The binding site on bacterial muconolactone delta-isomerase poses a mixed chemical problem. Leucines, prolines and aromatic rings lie close to acidic side chains and a lysine, so a binder has to cover nonpolar surface while leaving charged groups with either water or a partner. Here the binder is a nanobody, and all its structures and binding outcomes are computed, not measured.

Target sequence: MEFMVLIKNTYPADGDKDLLASLTKAESARATVLANEGVIKKIWRRPGQKSNVGIWVAADATQLHAAISSLPFFPWLETEIWPLAEHPNDPKRYGEIK

Starting nanobody: QVQLVESGGGLVQAGGTLKLSCAASGSDFSKLIMAWYRQAPGKQRELVASILSFDITDYADSVKGRFTISKDNAENTLYLRMNSLKPEDTAVYYCKAFRNVGKILFEYWGQGTQVTVSS

Predicted structure:
């Protein structure tokens, strides 16, 4: 299944900067592993915000939760999630015989 | 509500080894993110090593390959094993812990332990 996942990082502005640097490094490494496994399909920065939106692939909500909760920043992440279904008017499906 | 007590500091010759301990109490130790900092005379306190969720470790460039951070959850103790010590490693070493409760980030410091490396 594909999910649209919006993630906002609420790490405090006055939080420890050394911990922030370590968490950022670890987050990048974990996200790279998830991308190589096909769990993170694509991710975009939201301009002017400490948030991103992405397409995540998991078999169900439990597996999606396990993947998101494995992120080093998880205690500070706020997420919004929409499960996505196939749409008959998807341009990649345009002209398919029904 | 987390108390941290460092031990294991002392005087050591250059090239020597020390193992620092930080005993923690007052919280679920396995869930703490922990780090070692040091402060040399006249310098700012600096991060030496950190241990994150899933035992992910990170080290300052100046100590990579010489120092090892680890946690013993059964003993509620954080360790720093320091090998190949140099005079520039002379500092007070501090244990730090983070506890996240909801959106509130609590920080706790130990009292520090002195490490002196003589040439």
């Amino acid at each position: 299944m594909e999910f649209m996942v919006l993630i906002k990082n609420t790490y405090p502005a006055d939080g420890d900067k050394d911990l922030l640097a370590s968490l950022t490094k670890a987050e990048s490494a974990r996200a790279t592993v998830l991308a190589n496994e096909g769990v993170i399909k694509k991710i975009w920065r939201r301009p002017g915000q400490k948030s991103n939106v992405g397409i995540w692939v998991a078999a169900d909500a439990t597996q999606l939760h396990a993947a998101i909760s494995s992120l080093p920043f998880f205690p500070w992440l706020e997420t919004e999630i929409w499960p996505l279904a196939e749409h008959p008017n998807d341009p990649k499906r345009y002209g398919e015989i029904k | 509500q987390v108390q941290l007590v460092e031990s294991g500091g002392g005087l050591v010759q250059a090239g020597g080894t020390l193992k620092l301990s930080c005993a923690a109490s007052g919280s679920d130790f396995s869930k703490l993110i922990m780090a070692w900092y040091r402060q040399a005379p006249g310098k700012q306190r600096e991060l030496v090593a950190s241990i994150l969720s899933f035992d992910i470790t990170d080290y300052a460039d100046s100590v990579k390959g010489r120092f090892t951070i680890s946690k013993d959850n059964a003993e509620n103790t954080l360790y720093l094993r320091m090998n190949s010590l140099k005079p520039e490693d002379t500092a007070v070493y501090y244990c730090k812990a983070f506890r996240n409760v909801g959106k509130i980030l609590f920080e706790y410091w130990g009292q520090g332990t002195q490490v002196t490396v003589s040439s």

Numbering is sequential along each chain and follows no antibody scheme. Each round edits the baseline, the best design so far.

In the starting model, the binder's CDR3 meets target Tyr11, Pro12, Asp16, Leu19, Pro75, Trp76 and Glu78, while CDR2 meets target Ser22, Leu23, Lys25 and Ser70. Ile33 of CDR1 rests on target Trp76. Framework Tyr37 hydrogen-bonds to target Asp16 and Asp18, and framework Leu47 also touches the latter.

Round 1 makes Leu52→Thr + Lys96→Tyr + Leu105→Tyr, a change that greatly decreases predicted affinity. In the baseline, binder Leu52 lies against target Ser22 and Leu23, Lys96 forms a salt bridge with target Asp16, and Leu105 covers target Tyr11 and Pro12. The variant cannot be placed reliably. A lost charge pair and altered nonpolar fit are both plausible causes, but they cannot be separated.

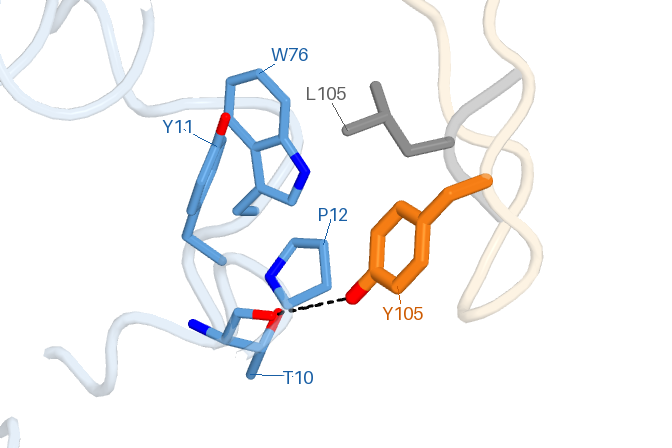
Leu105→Tyr near target Tyr11, Pro12 and Trp76, with the old side chain gray, the new one orange and target residues blue. Each close-up shows one of several predicted models, with close polar atoms joined by dashes; the text counts only contacts that most of the models share.

Round 2 tries Leu52→Val + Asn100→Met, which appears to compromise modelled binding. Valine has less reach toward target Ser22 and Leu23, and methionine cannot reproduce the hydrogen bonds from binder Asn100 to target Trp76 and the Pro75 backbone. With no dependable model of this complex, either edit could be responsible.

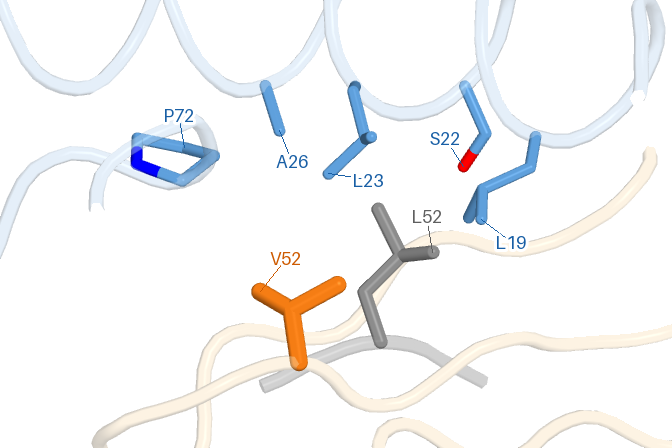
Leu52→Val beside target Leu19, Ser22, Leu23 and Ala26.

In round 3, the Phe54→Leu + Lys96→Arg variant roughly ties with the baseline on predicted affinity. Leucine keeps the contact with target Ser70, and arginine keeps the salt bridge to target Asp16. Binder Ile56 gains a contact with target Pro72, but Tyr37, Leu47 and Ser50 of the binder lose interactions. Neither edit is kept.

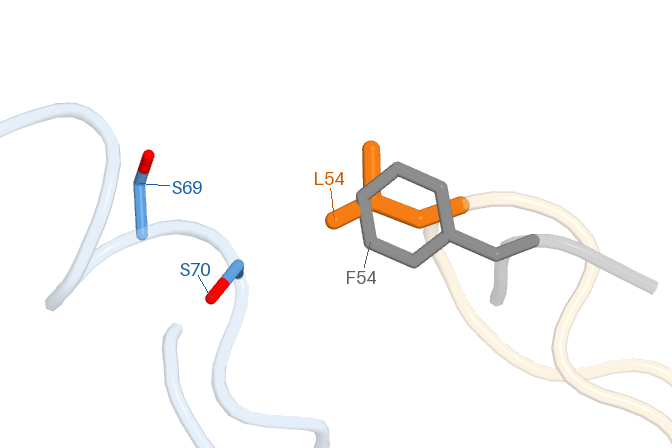
Phe54→Leu beside target Ser69 and Ser70.

Round 4 brings Phe54→Gly + Thr57→Leu + Phe106→Tyr, which leaves computed affinity about the same. Glycine gives up target Ser70, and binder Tyr37 loses its hydrogen bond to target Asp18. Binder Ser53 and Ile56 now reach target Pro72, perhaps compensating. The other two edited positions make no stable contact before or after, and the baseline stands.

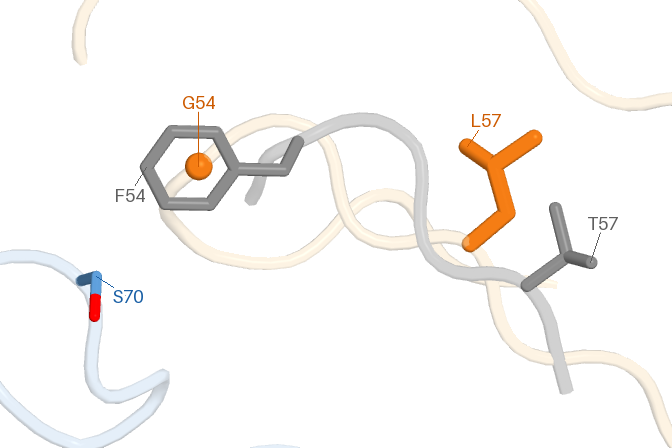
Phe54→Gly and Thr57→Leu, shown with target Ser70.

Round 5 tests Phe98→Leu + Lys103→Leu + Leu105→Ala, which appears to compromise predicted binding severely. These CDR3 edits remove the ring lying on target Asp16 and Leu19, the charge paired with target Glu78, and most of the side chain covering target Tyr11 and Pro12. No reliable binding geometry emerges, so the individual costs are unknown.

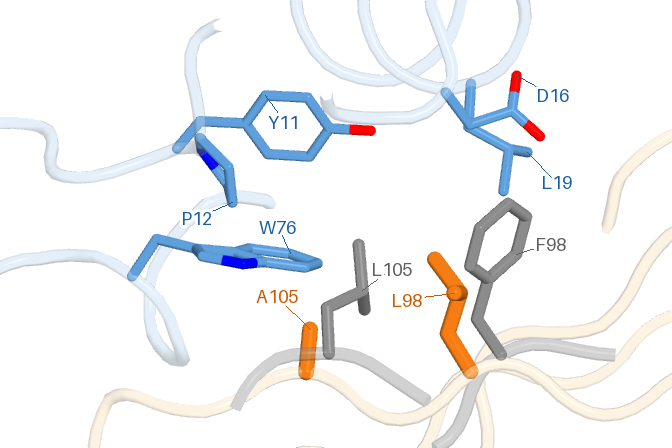
Leu105→Ala and Phe98→Leu among target Tyr11, Pro12, Asp16, Leu19 and Trp76.

In round 6, the Asp55→Asn + Phe98→Tyr variant wins on predicted affinity. Tyrosine keeps the ring against target Asp16 and Leu19 and adds a hydrogen bond to that aspartate, while binder Tyr37 loses its own. Binder Ile33 also gains contact with target Leu19. A ring with a polar tip seems suited to this boundary between charged and nonpolar surface. However, Asn55, though it makes no steady contact, removes a negative charge and may contribute. Both edits are carried forward.

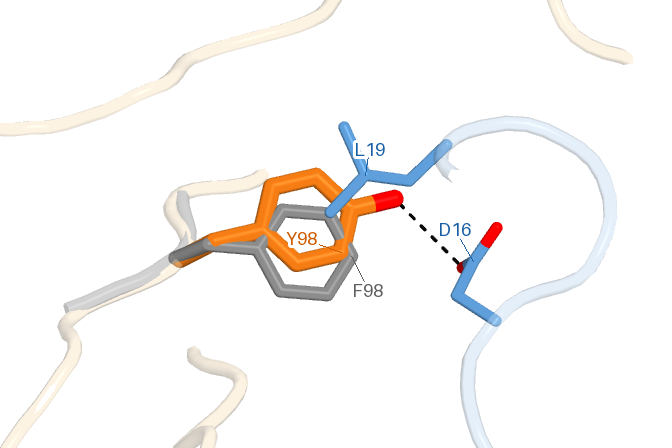
Phe98→Tyr beside target Asp16 and Leu19.

Round 7 makes Ser53→Leu + Ile56→Pro, which increases computed affinity. The contacts do not explain why: binder position 53 has no stable partner either way, and proline touches target Ala26 just as isoleucine does in the current baseline. Proline may stiffen CDR2 in a useful shape. Both edits enter the baseline.

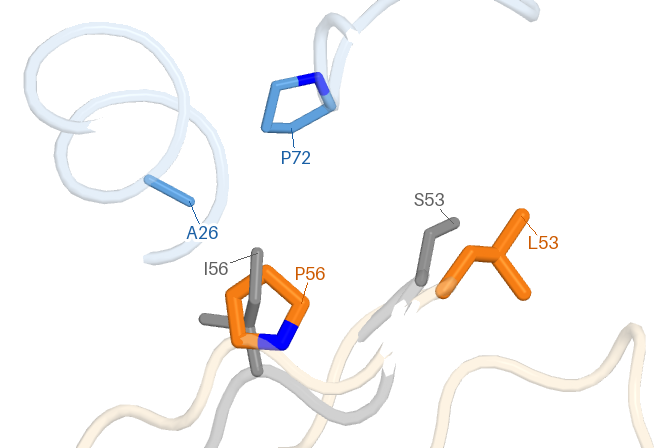
Ile56→Pro and Ser53→Leu near target Ala26 and Pro72.

Round 8 tries Asp58→Gln + Tyr98→Pro, which appears to weaken modelled binding greatly. Binder Asp58 hydrogen-bonds to target Ser22 and forms a salt bridge with target Lys25, a bridge that neutral glutamine cannot make. Proline removes the ring and hydroxyl facing target Asp16 and Leu19, and may distort CDR3. These are inferences, since the variant's position on the target is uncertain.

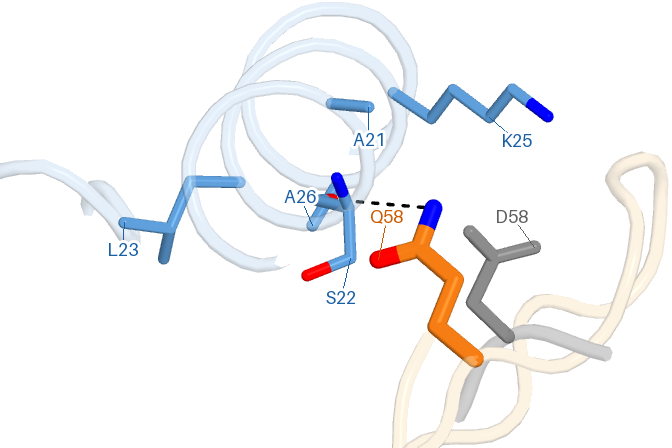
Asp58→Gln beside target Ser22 and Lys25.

In round 9, the Asn100→Val variant beats the baseline on predicted affinity. By now binder Asn100 merely rests on target Trp76, without its original hydrogen bonds. Valine touches both target Pro75 and Trp76, and a compact nonpolar group probably suits these rings better than an unpaired amide. Binder Lys103 also gains a hydrogen bond to target Thr10, along with packing and a backbone hydrogen bond to target Trp76. The gain belongs to this single edit, which is kept.

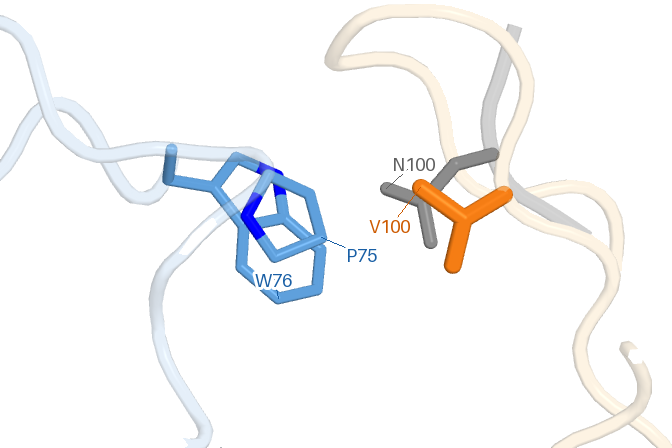
Asn100→Val beside target Pro75 and Trp76.

Round 10 brings Pro56→Leu + Tyr98→Asp, which sharply decreases expected affinity. Aspartate gives up tyrosine's hydrogen bond and packing, and puts a negative charge near target Asp16. Leucine trades target Ala26 for Pro72, and binder Val100 loses target Pro75. Repulsion and lost packing at position 98 offer the simplest explanation, though the edits are not tested apart.

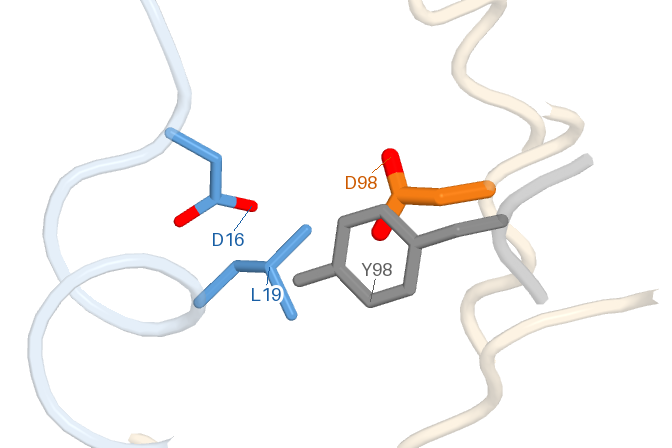
Tyr98→Asp beside target Asp16 and Leu19.

Round 11 tests Ile104→Arg, which appears neutral for predicted binding. Neither side chain holds a contact with the target, which may be why this CDR3 position tolerates such different chemistry. The baseline is unchanged.

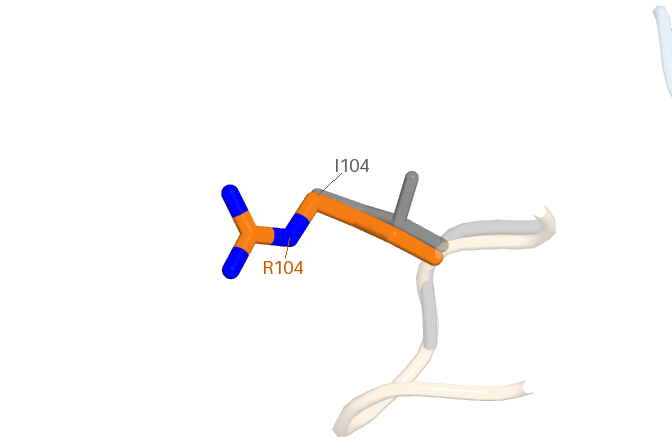
Ile104→Arg, with no target residue close enough to draw.

In round 12, the Phe54→Leu + Gly102→Asn + Ile104→Arg variant wins on computed affinity. Binder Phe54 no longer has a steady contact in the baseline, and leucine restores the one with target Ser70. Binder Gly102 only grazes target Pro75, and neither Asn102 nor Arg104 has a stable partner. Binder Lys103 gains a hydrogen bond to the backbone of target Leu77, while losing its bond to target Thr10 and its salt bridge to target Glu78. Leu54 and Arg104 have each appeared in a tie, so the benefit may depend on context or on Asn102. All three edits are kept.

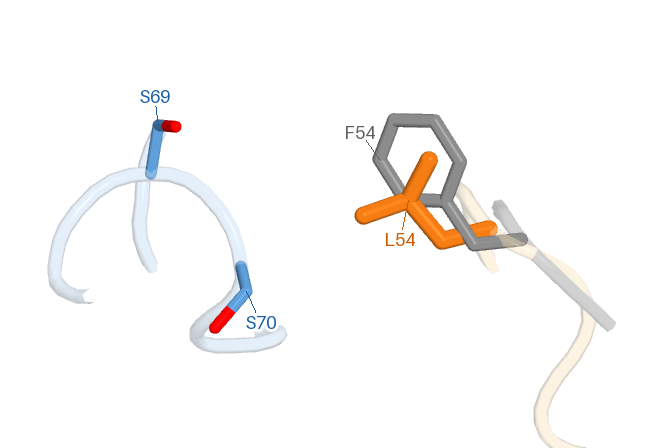
Phe54→Leu near target Ser69 and Ser70.

Round 13 makes Leu53→Trp, which decreases predicted affinity. Where leucine only brushes target Pro75, tryptophan lies on target Phe74 and Pro75 and hydrogen-bonds to the backbone of target Pro72. Yet binder Val100 loses target Pro75, and binder Lys103 loses its packing on target Trp76 and its bond to target Leu77. The bulky ring seems to make its contacts at the expense of CDR3.

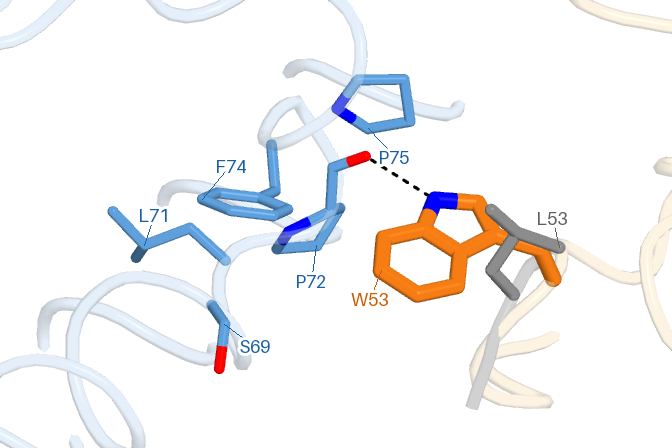
Leu53→Trp beside target Pro72, Phe74 and Pro75.

Round 14 tries Lys96→Glu + Tyr98→Phe + Leu105→Pro, which appears to compromise modelled binding badly. Glutamate reverses the charge facing target Asp16, and phenylalanine drops the hydrogen bond to it. Proline replaces a leucine that now sits among target Tyr11, Leu19 and Trp76. No trustworthy complex is predicted. Since the starting design accommodates Phe98, the other two edits are the likelier causes.

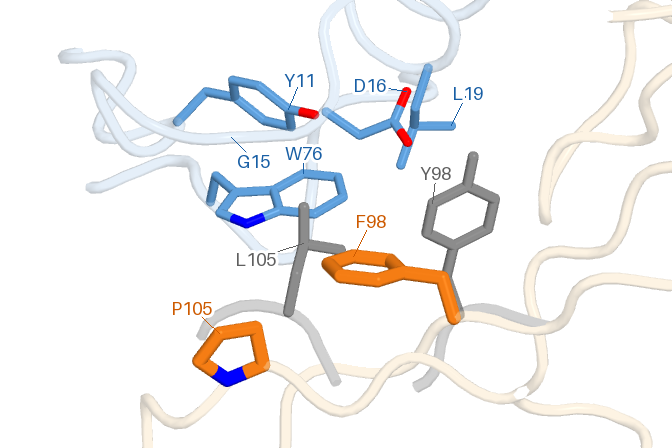
Leu105→Pro and Tyr98→Phe, laid onto the earlier design's pose, with target Tyr11, Asp16, Leu19 and Trp76.

In round 15, the Ser50→Tyr variant loses to the baseline on predicted affinity. Serine's hydrogen bond to target Ser22 gives way to a ring that touches target Asp18, Leu19 and Ser22 and bonds to the Leu19 backbone. Meanwhile, binder Tyr37 and Leu47 lose their packing on target Asp18, and binder Leu52 loses target Ser22. Tyrosine probably crowds its neighbours away from the helix.

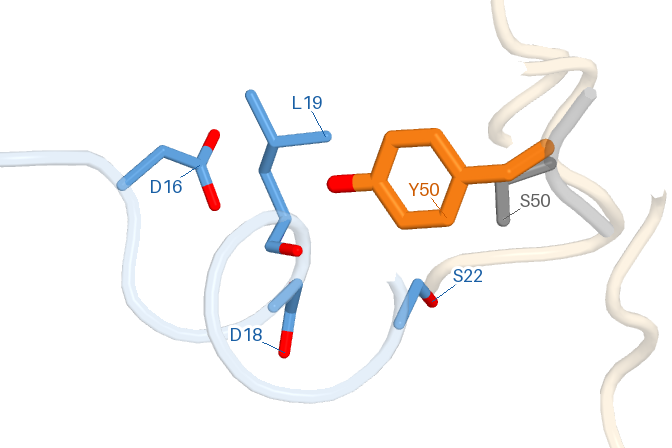
Ser50→Tyr among target Asp16, Asp18, Leu19 and Ser22.

Round 16 brings Leu54→His + Val100→Ala + Lys103→Phe, which does not appreciably alter computed affinity. Histidine keeps target Ser70 and adds a hydrogen bond to the backbone of target Ser69. Alanine still touches target Pro75 and Trp76. Phenylalanine lies on target Trp76 and Glu78 but lacks the hydrogen bonds seen with lysine. Binder Ile33, Leu53 and Leu105 gain some packing, while binder Asp58 loses some. Gains and losses may cancel, and the edits are not adopted.

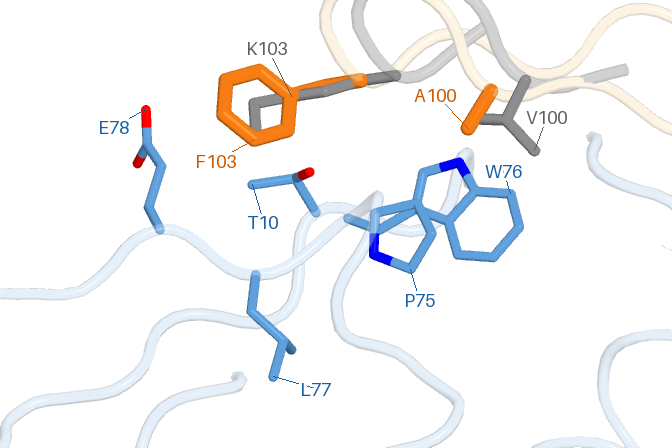
Lys103→Phe and Val100→Ala near target Pro75, Trp76, Leu77 and Glu78.

The best design is the round 12 variant, which has a confidently modelled interface and is predicted to bind far better than the start. It carries Ser53→Leu + Phe54→Leu + Asp55→Asn + Ile56→Pro + Phe98→Tyr + Asn100→Val + Gly102→Asn + Ile104→Arg.

Final nanobody: QVQLVESGGGLVQAGGTLKLSCAASGSDFSKLIMAWYRQAPGKQRELVASILLLNPTDYADSVKGRFTISKDNAENTLYLRMNSLKPEDTAVYYCKAYRVVNKRLFEYWGQGTQVTVSS

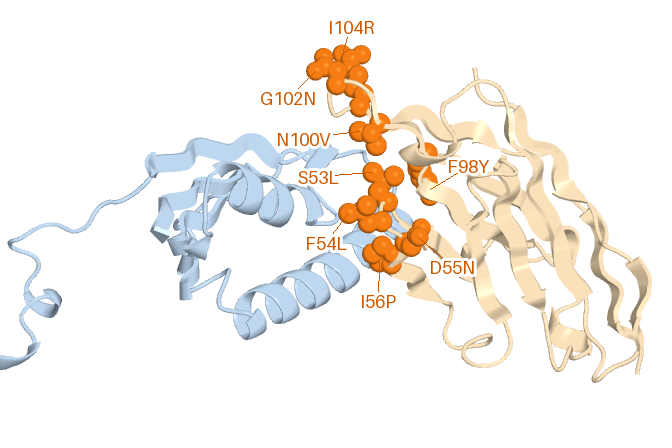
The whole final complex, with the target pale blue, the binder pale orange and side chains that differ from the start as orange spheres.

For this target, the predictions favor a positive charge at binder position 96 and a tyrosine at 98, both facing target Asp16. They favor a small nonpolar side chain at binder 100 against target Pro75 and Trp76, and keeping leucine at binder 105 among target Tyr11, Leu19 and Trp76. Binder 103 seems to need enough bulk to lie along target Trp76 and Glu78, although its salt bridge looks dispensable.

Along the target helix from Asp18 to Ala26, the favored binder keeps Tyr37 and Leu47, a small hydrogen-bonding residue at 50, leucine at 52, proline at 56 and an acid at 58 opposite target Lys25. Many of these preferences rest on grouped edits or on contacts alone, and binder positions 54 and 104 look permissive. The predictions argue against adding acids near target Asp16, against proline at binder 98 or 105, and against large rings at binder 50 or 53, where new contacts come at the cost of existing ones.